Designing a helical minibinder for a bacterial RidA family protein

The surface that the binder covers on this bacterial RidA family protein has three parts: a loop near the N terminus, a helix bearing both hydrophobic and charged side chains, and the edge of a neighbouring sheet.

Target sequence: MTAVEHMNPQGLAKNPAFTQVVAIAGPHRTVYVGGQNAVDAAAKMVGRGDLRAQVRQVFANLKVALGAAGARLEHIVKWNIYIVAGQPLQPAFEVFREEWGQRPNPPTVSVLYVSALAFPDYLVELDAVAVVPE

Starting binder, 91 residues: SKIIDKAIEVLFRVIERVIKAAKKKGYSYSEIHDLLHDNKDKIVKKALDEMIKETGVSLSDKEKKKIFNVLYDVLDFLLLKVLAPLIDEYN

The predicted pose of the binder on its target:
């Protein structure tokens, strides 16, 4: 029997946008999604200079990657969000909120502001860990 | 919902105004954090009131409380994870 337990223990700050601790027990597949940037399947840049468009493409790529492993967004237990410093952050926040929607049990999260990503036009990168019960 | 999305948009504008005013007065990062943290209820209330005025929407007390709580949680998230970059962004 698989248990994916989302915990927000006393003594840590709480917020509905993230979970502080996720513990997994029992049979499951662990899915690692490599860092996604705003490129399409042909490796063509999408949304140059446009953080909102780039976050949307990153989510599209994330869904394709998860789907390859039989996972969906709700199976994510951890994601790391890297944004190039100096970008207007409201558009990114809005896309994340839209994409997560009304799902309960948000992932654990790290938000990092970096000077650059692997290519200067990349404004955002997202990697994730998902767990699919067996 | 579209109304909650609009309220969040207005919250960002209110936060921007507070940060810009504080920077003009020479507040440090820590002072801006404390200003926002110590005035969360006021900031959220102002955002809710501005959204209502802007849209003309009629909301029950229950609906207002729901939106208030969402805005409060968004402000807390921004203070925890996003504040320094917002301070750097707003000039």
């Amino acid at each position: 029997m698989t248990a994916v337990e989302h915990m927000n223990p006393q003594g840590l700050a709480k917020n509905p946008a993230f979970t502080q601790v996720v513990a997994i027990a029992g049979p499951h597949r662990t899915v690692y999604v490599g860092g996604q940037n705003a490129v399409d399947a042909a490796a063509k840049m999408v949304g140059r200079g446009d953080l909102r468009a780039q976050v949307r493409q990153v989510f599209a790529n994330l869904k394709v990657a998860l789907g390859a492993a039989g996972a969906r967004l709700e199976h994510i237990v951890k994601w790391n969000i890297y944004i190039v410093a100096g970008q207007p952050l409201q558009p990114a926040f809005e896309v994340f909120r839209e994409e997560w929607g009304q799902r309960p049990n948000p992932p654990t999260v790290s938000v990092l502001y970096v000077s650059a990503l692997a290519f200067p036009d990349y404004l955002v990168e997202l990697d994730a860990v998902a767990v699919v019960p067996e | 919902s579209k109304i909650i999305d609009k309220a969040i948009e207005v919250l960002f504008r209110v936060i921007e105004r507070v940060i810009k005013a504080a920077k003009k007065k020479g507040y440090s990062y820590s002072e801006i954090h404390d200003l926002l943290h110590d005035n969360k209820d006021k900031i959220v209330k102002k955002a809710l009131d501005e959204m209502i005025k802007e849209t003309g929407v009629s909301l029950s007390d229950k609906e207002k409380k729901k939106i208030f709580n969402v805005l409060y949680d968004v402000l807390d998230f921004l203070l925890l994870k996003v504040l320094a970059p917002l301070i750097d962004e707003y000039n």

The target loop presents A13, N15, P16, A17 and F18 to the binder's third helix. The target helix offers L89, Q90, F93, E94 and R97, with P88 just before it and Y113 on a nearby strand. Structures and effects on binding are all computed, and none has been measured. Each step mutates the template, meaning the best design so far, and is compared with it.

Step 1. F12→H + K81→F is predicted to weaken binding greatly. In the template, binder F12 lies against target Q90 and F93, and binder K81 against target F18. The mutant cannot be placed reliably on the target, so its contacts are unknown and the loss cannot be assigned to either mutation.

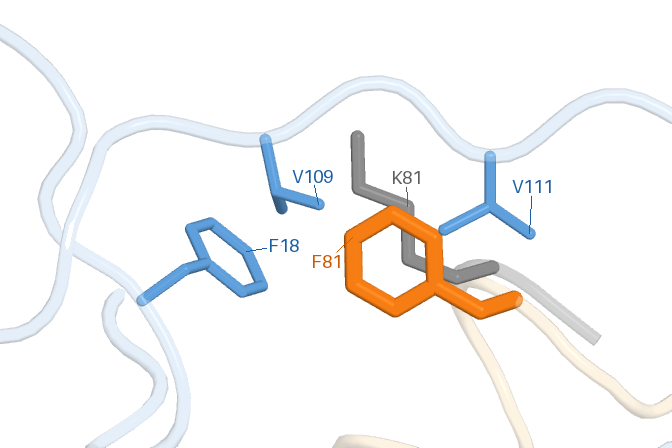
K81→F beside target F18, V109 and V111, with the old side chain in gray, the new one in orange and target residues in blue. Only one of the repeated predictions is pictured each time, with dashes for its possible hydrogen bonds; the discussion ignores those that don't recur across predictions.

Step 2. With D73→I, predicted binding is weaker. Like the aspartate, this isoleucine in the binder's third helix makes a backbone hydrogen bond with target N15 and rests against P16. The contacts therefore do not explain the loss, although a branched hydrocarbon may suit this partly polar loop less well.

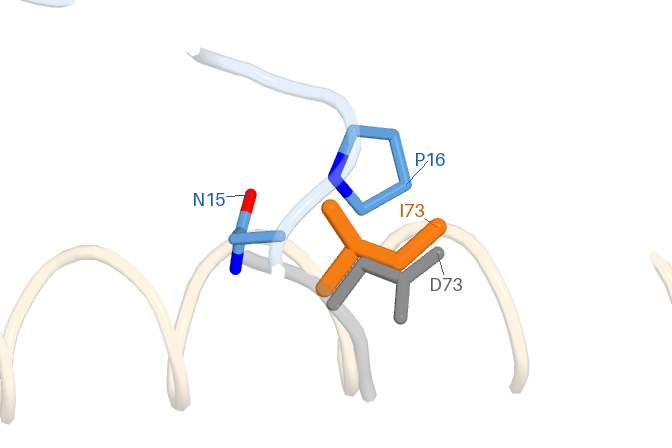
D73→I with target N15 and P16.

Step 3. I8→A + D73→E leaves predicted binding much weaker. Alanine shortens the binder side chain that lay along target R97, while glutamate keeps the charge beside target N15 and P16 but extends it. No dependable complex emerges to show which change matters.

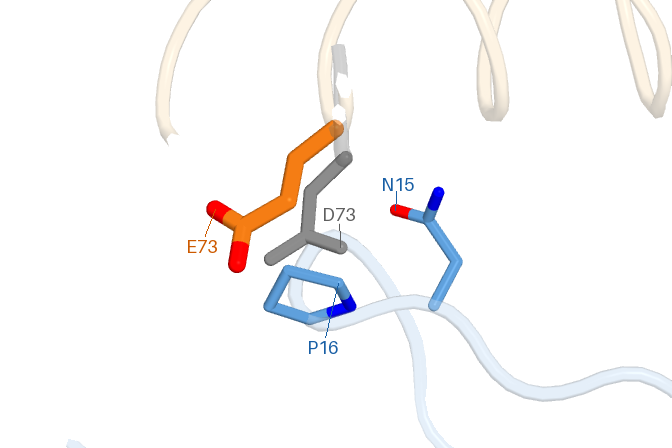
D73→E with target N15 and P16.

Step 4. Predicted binding is essentially unchanged by L80→M + V82→L. Binder M80 keeps the contact with target F18 and exchanges A13 for N15. In the loop after the third helix, binder L82 still meets target L89 and also reaches Y113. These hydrophobic replacements seem tolerated together, but the template stays as it is.

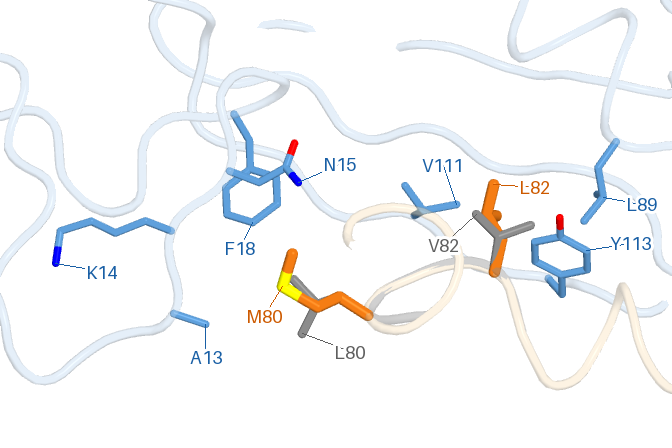
L80→M + V82→L among target A13, N15, F18, L89 and Y113.

Step 5. F12→L + D73→A is predicted to weaken binding sharply. The binder gives up both the aromatic ring against target Q90 and F93 and the carboxylate near target N15 and P16. Its placement becomes uncertain, and either loss could be responsible.

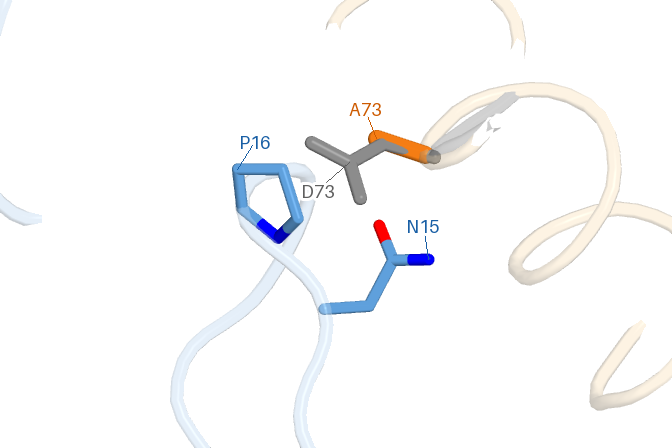
D73→A with target N15 and P16.

Step 6. For F77→S + K81→P, predicted binding is far weaker. Binder F77 normally spans target N15, A17, F18 and F93, and binder K81 adjoins F18. Serine removes the ring, and proline lacks the amide hydrogen that a helix uses for its backbone bonding. Both are plausible causes, but the mutant has no trustworthy position from which to judge.

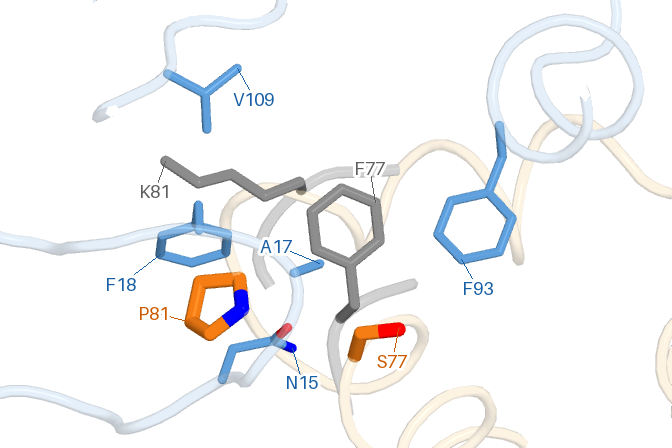
F77→S + K81→P near target N15, A17, F18 and F93.

Step 7. V82→W + E89→K also makes predicted binding much weaker. Binder W82 extends beyond target L89 to I83 and V111, whereas K89, in the binder's fourth helix, loses the glutamate's contact with target P88 and finds no lasting partner. The wider hydrophobic contact does not rescue the pair; crowding, charge reversal or both may be at work.

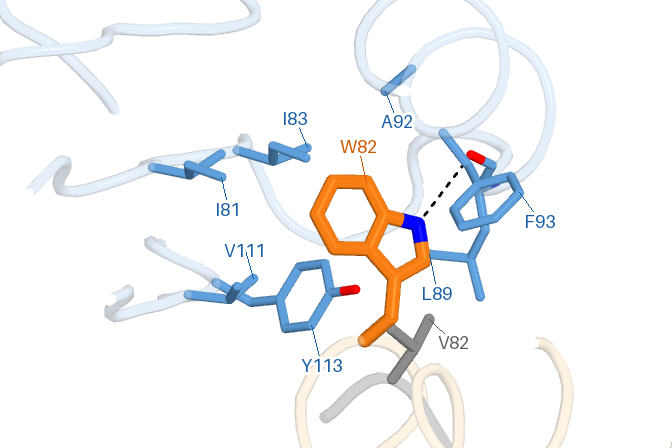
V82→W among target I83, L89, F93 and V111.

Step 8. L80→F is predicted to weaken binding. The binder's phenylalanine meets target A13 and F18, just as leucine does, so the contacts give no clear reason. Since methionine is tolerated in step 4, this site may accommodate a flexible chain more readily than a rigid ring.

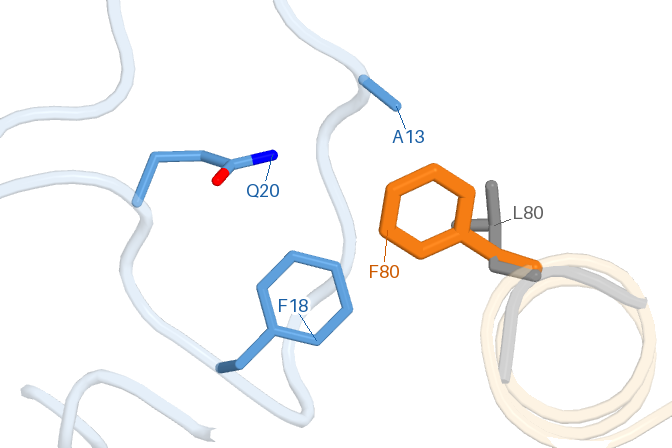
L80→F with target A13, F18 and Q20.

Step 9. P85→A makes little difference to predicted binding. Alanine in the binder's fourth helix preserves the contacts with target L89 and Y113, suggesting that a small nonpolar side chain is enough here. The template keeps its proline.

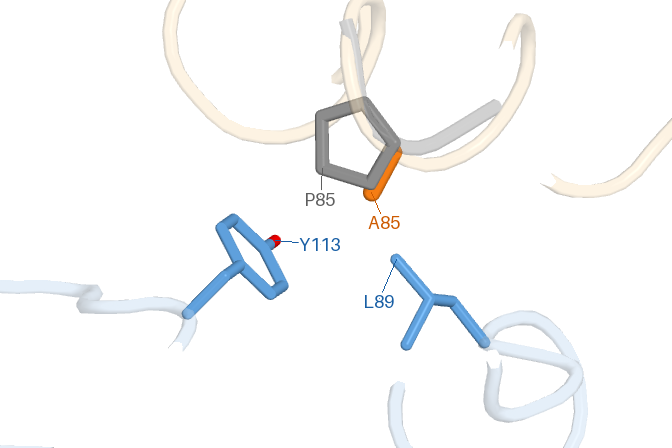
P85→A with target L89 and Y113.

Step 10. With F12→H alone, predicted binding is much weaker. Histidine in the binder's first helix still touches target Q90 but no longer F93. Binder V74 also loses F93, while binder V82 gains it. The smaller, more polar ring probably disturbs the hydrophobic cluster around F93, and this mutation could by itself account for step 1.

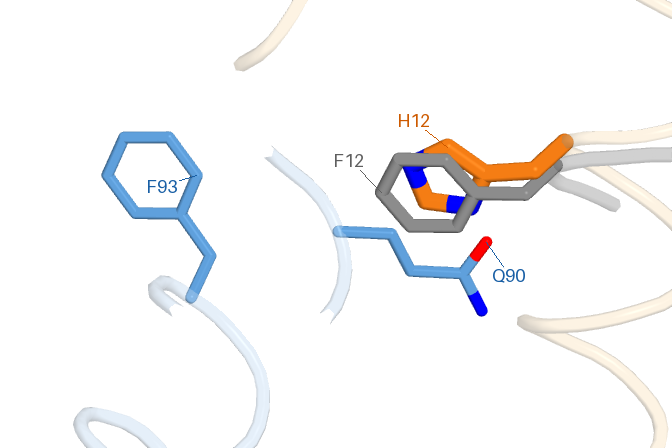
F12→H with target Q90 and F93.

Step 11. V82→A is predicted to strengthen binding. Where the binder's valine presses against target L89, alanine only grazes L89 and Y113. A smaller side chain may let the surrounding helices settle more comfortably, although the tolerance of leucine in step 4 argues against a simple size rule. This design becomes the template.

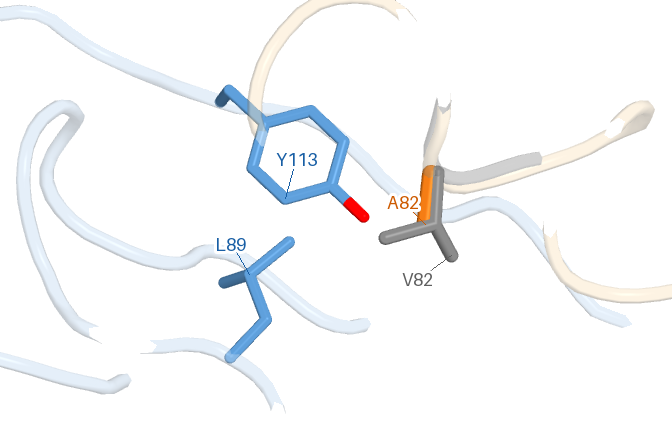
V82→A with target L89 and Y113.

Step 12. Predicted binding is weaker with F77→S. The binder's serine loses target F18 and merely brushes N15, A17 and F93. The likely cost is the nonpolar bulk that fills the space between the target's loop and helix.

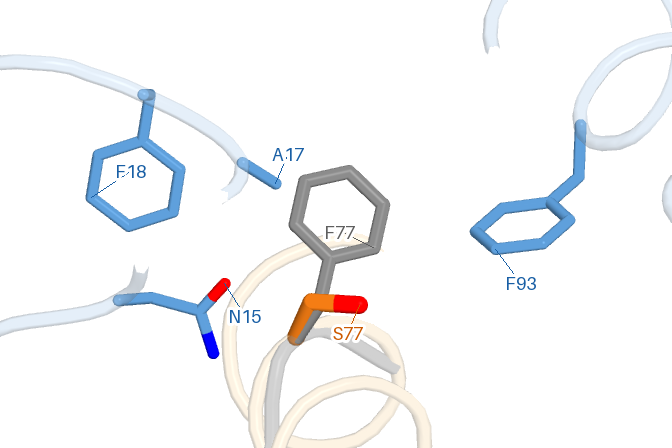
F77→S with target N15, A17, F18 and F93.

Step 13. F77→Y + A82→R is predicted to weaken binding severely. Tyrosine adds a hydroxyl to the binder ring between target F18 and F93, and arginine brings a long, charged chain to the site beside target L89 and Y113. Either could be awkward in such nonpolar surroundings, but the modelled complex is too uncertain to say.

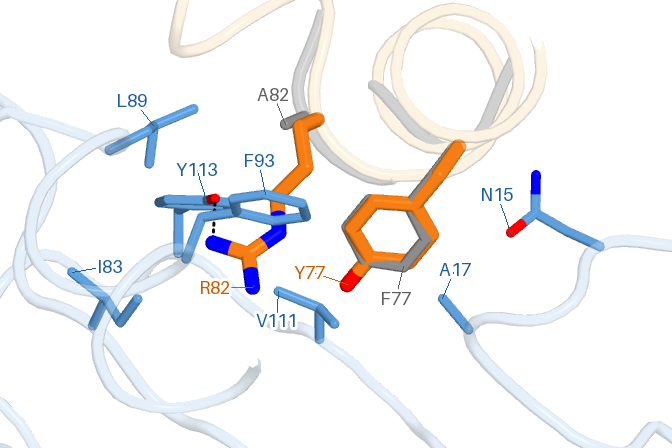
F77→Y + A82→R near target N15, A17, L89, F93 and Y113.

Step 14. F77→L leaves predicted binding about the same. The binder's leucine retains target N15, A17, F18 and F93, so comparison with serine suggests that hydrophobic bulk matters more than aromaticity. Elsewhere, a hydrogen bond that the current template makes from binder E89 to the backbone of target L89 disappears without evident cost. F77 is retained.

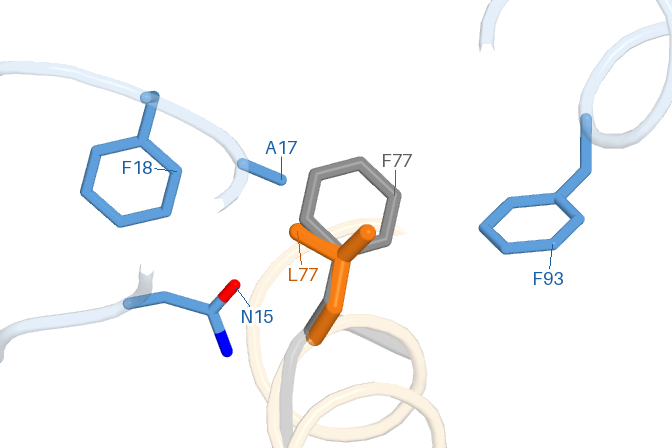
F77→L with target N15, A17, F18 and F93.

Step 15. After D73→R + E89→A, predicted binding is far weaker. Binder R73 keeps the backbone hydrogen bond with target N15 and the contact with P16. Binder A89 loses the hydrogen bond to target L89 and only skims G86, Q87 and P88. The visible loss is at binder position 89, but the charge reversal at 73 may contribute too.

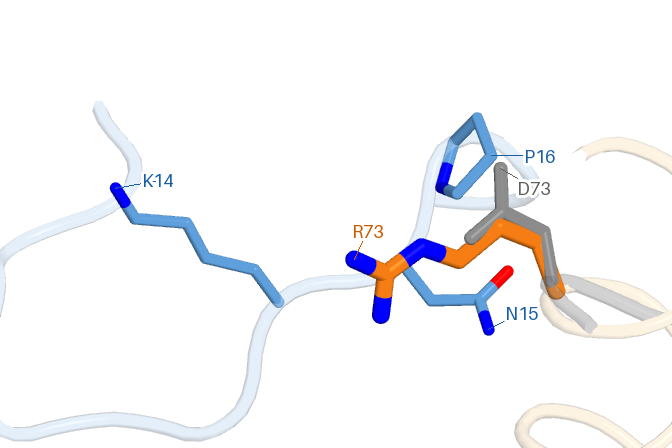
D73→R with target K14, N15 and P16.

Step 16. E89→M on its own is predicted to weaken binding greatly. The binder's methionine still lies against target P88 but loses the hydrogen bond to the backbone of target L89. A carboxylate plausibly suits this spot, since the first turn of a helix exposes amide groups and carries a partial positive charge. That would also fit steps 7 and 15, though step 14 suggests that the single hydrogen bond is not the whole explanation.

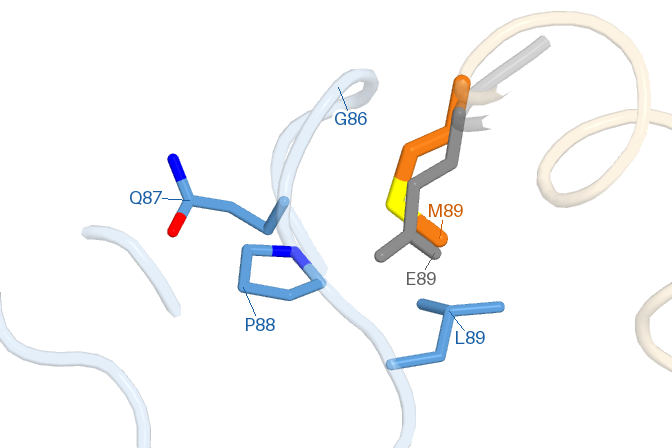
E89→M with target G86, Q87, P88 and L89.

Step 17. With E9→K + Y27→M, predicted binding is stronger. In the binder's first helix, E9 sits near the similarly charged target E94; K9 forms a salt bridge with it instead, while coming near the positive target R52. Binder position 27, in a loop, has no persistent target contact before or after. The salt bridge is the likelier explanation, but neither mutation is tested alone. Both enter the template.

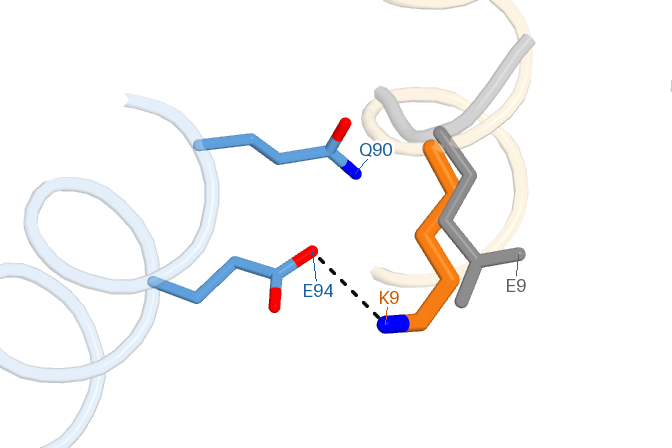
E9→K with target Q90 and E94.

The best design overall carries E9→K + Y27→M + V82→A. Its predicted binding is stronger than that of the starting binder, and its interface is modelled with confidence.

Final binder: SKIIDKAIKVLFRVIERVIKAAKKKGMSYSEIHDLLHDNKDKIVKKALDEMIKETGVSLSDKEKKKIFNVLYDVLDFLLLKALAPLIDEYN

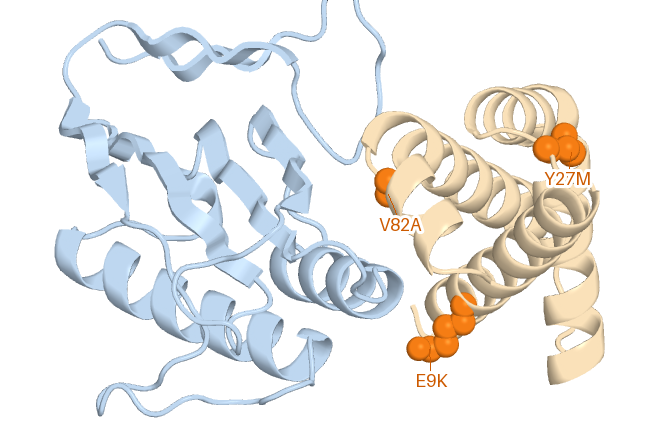
The whole final complex, with the target in pale blue, the binder in pale orange and the side chains that differ from the start as orange spheres.

The predictions favor a binder that covers target F93 and F18 with hydrophobic side chains. That means phenylalanine at binder position 12, phenylalanine or leucine at 77, and an aliphatic chain such as leucine at 80. Beside target L89 and Y113, small residues serve well: alanine at binder position 82 and proline or alanine at 85.

Around this core, the predictions favor binder E89 at the start of the target helix and binder D73 beside target N15 and P16. Binder K9 opposite target E94 is favored as part of a pair. The final model also retains the salt bridge from binder D5 to target R97 and the contacts of binder I8, V74, K81 and L86, none of which is mutated alone.

The binder substitutions to avoid are histidine at 12, isoleucine at 73, serine at 77, phenylalanine at 80 and loss of the glutamate at 89. Tryptophan and arginine at 82 are suspect, although each appears only alongside another mutation.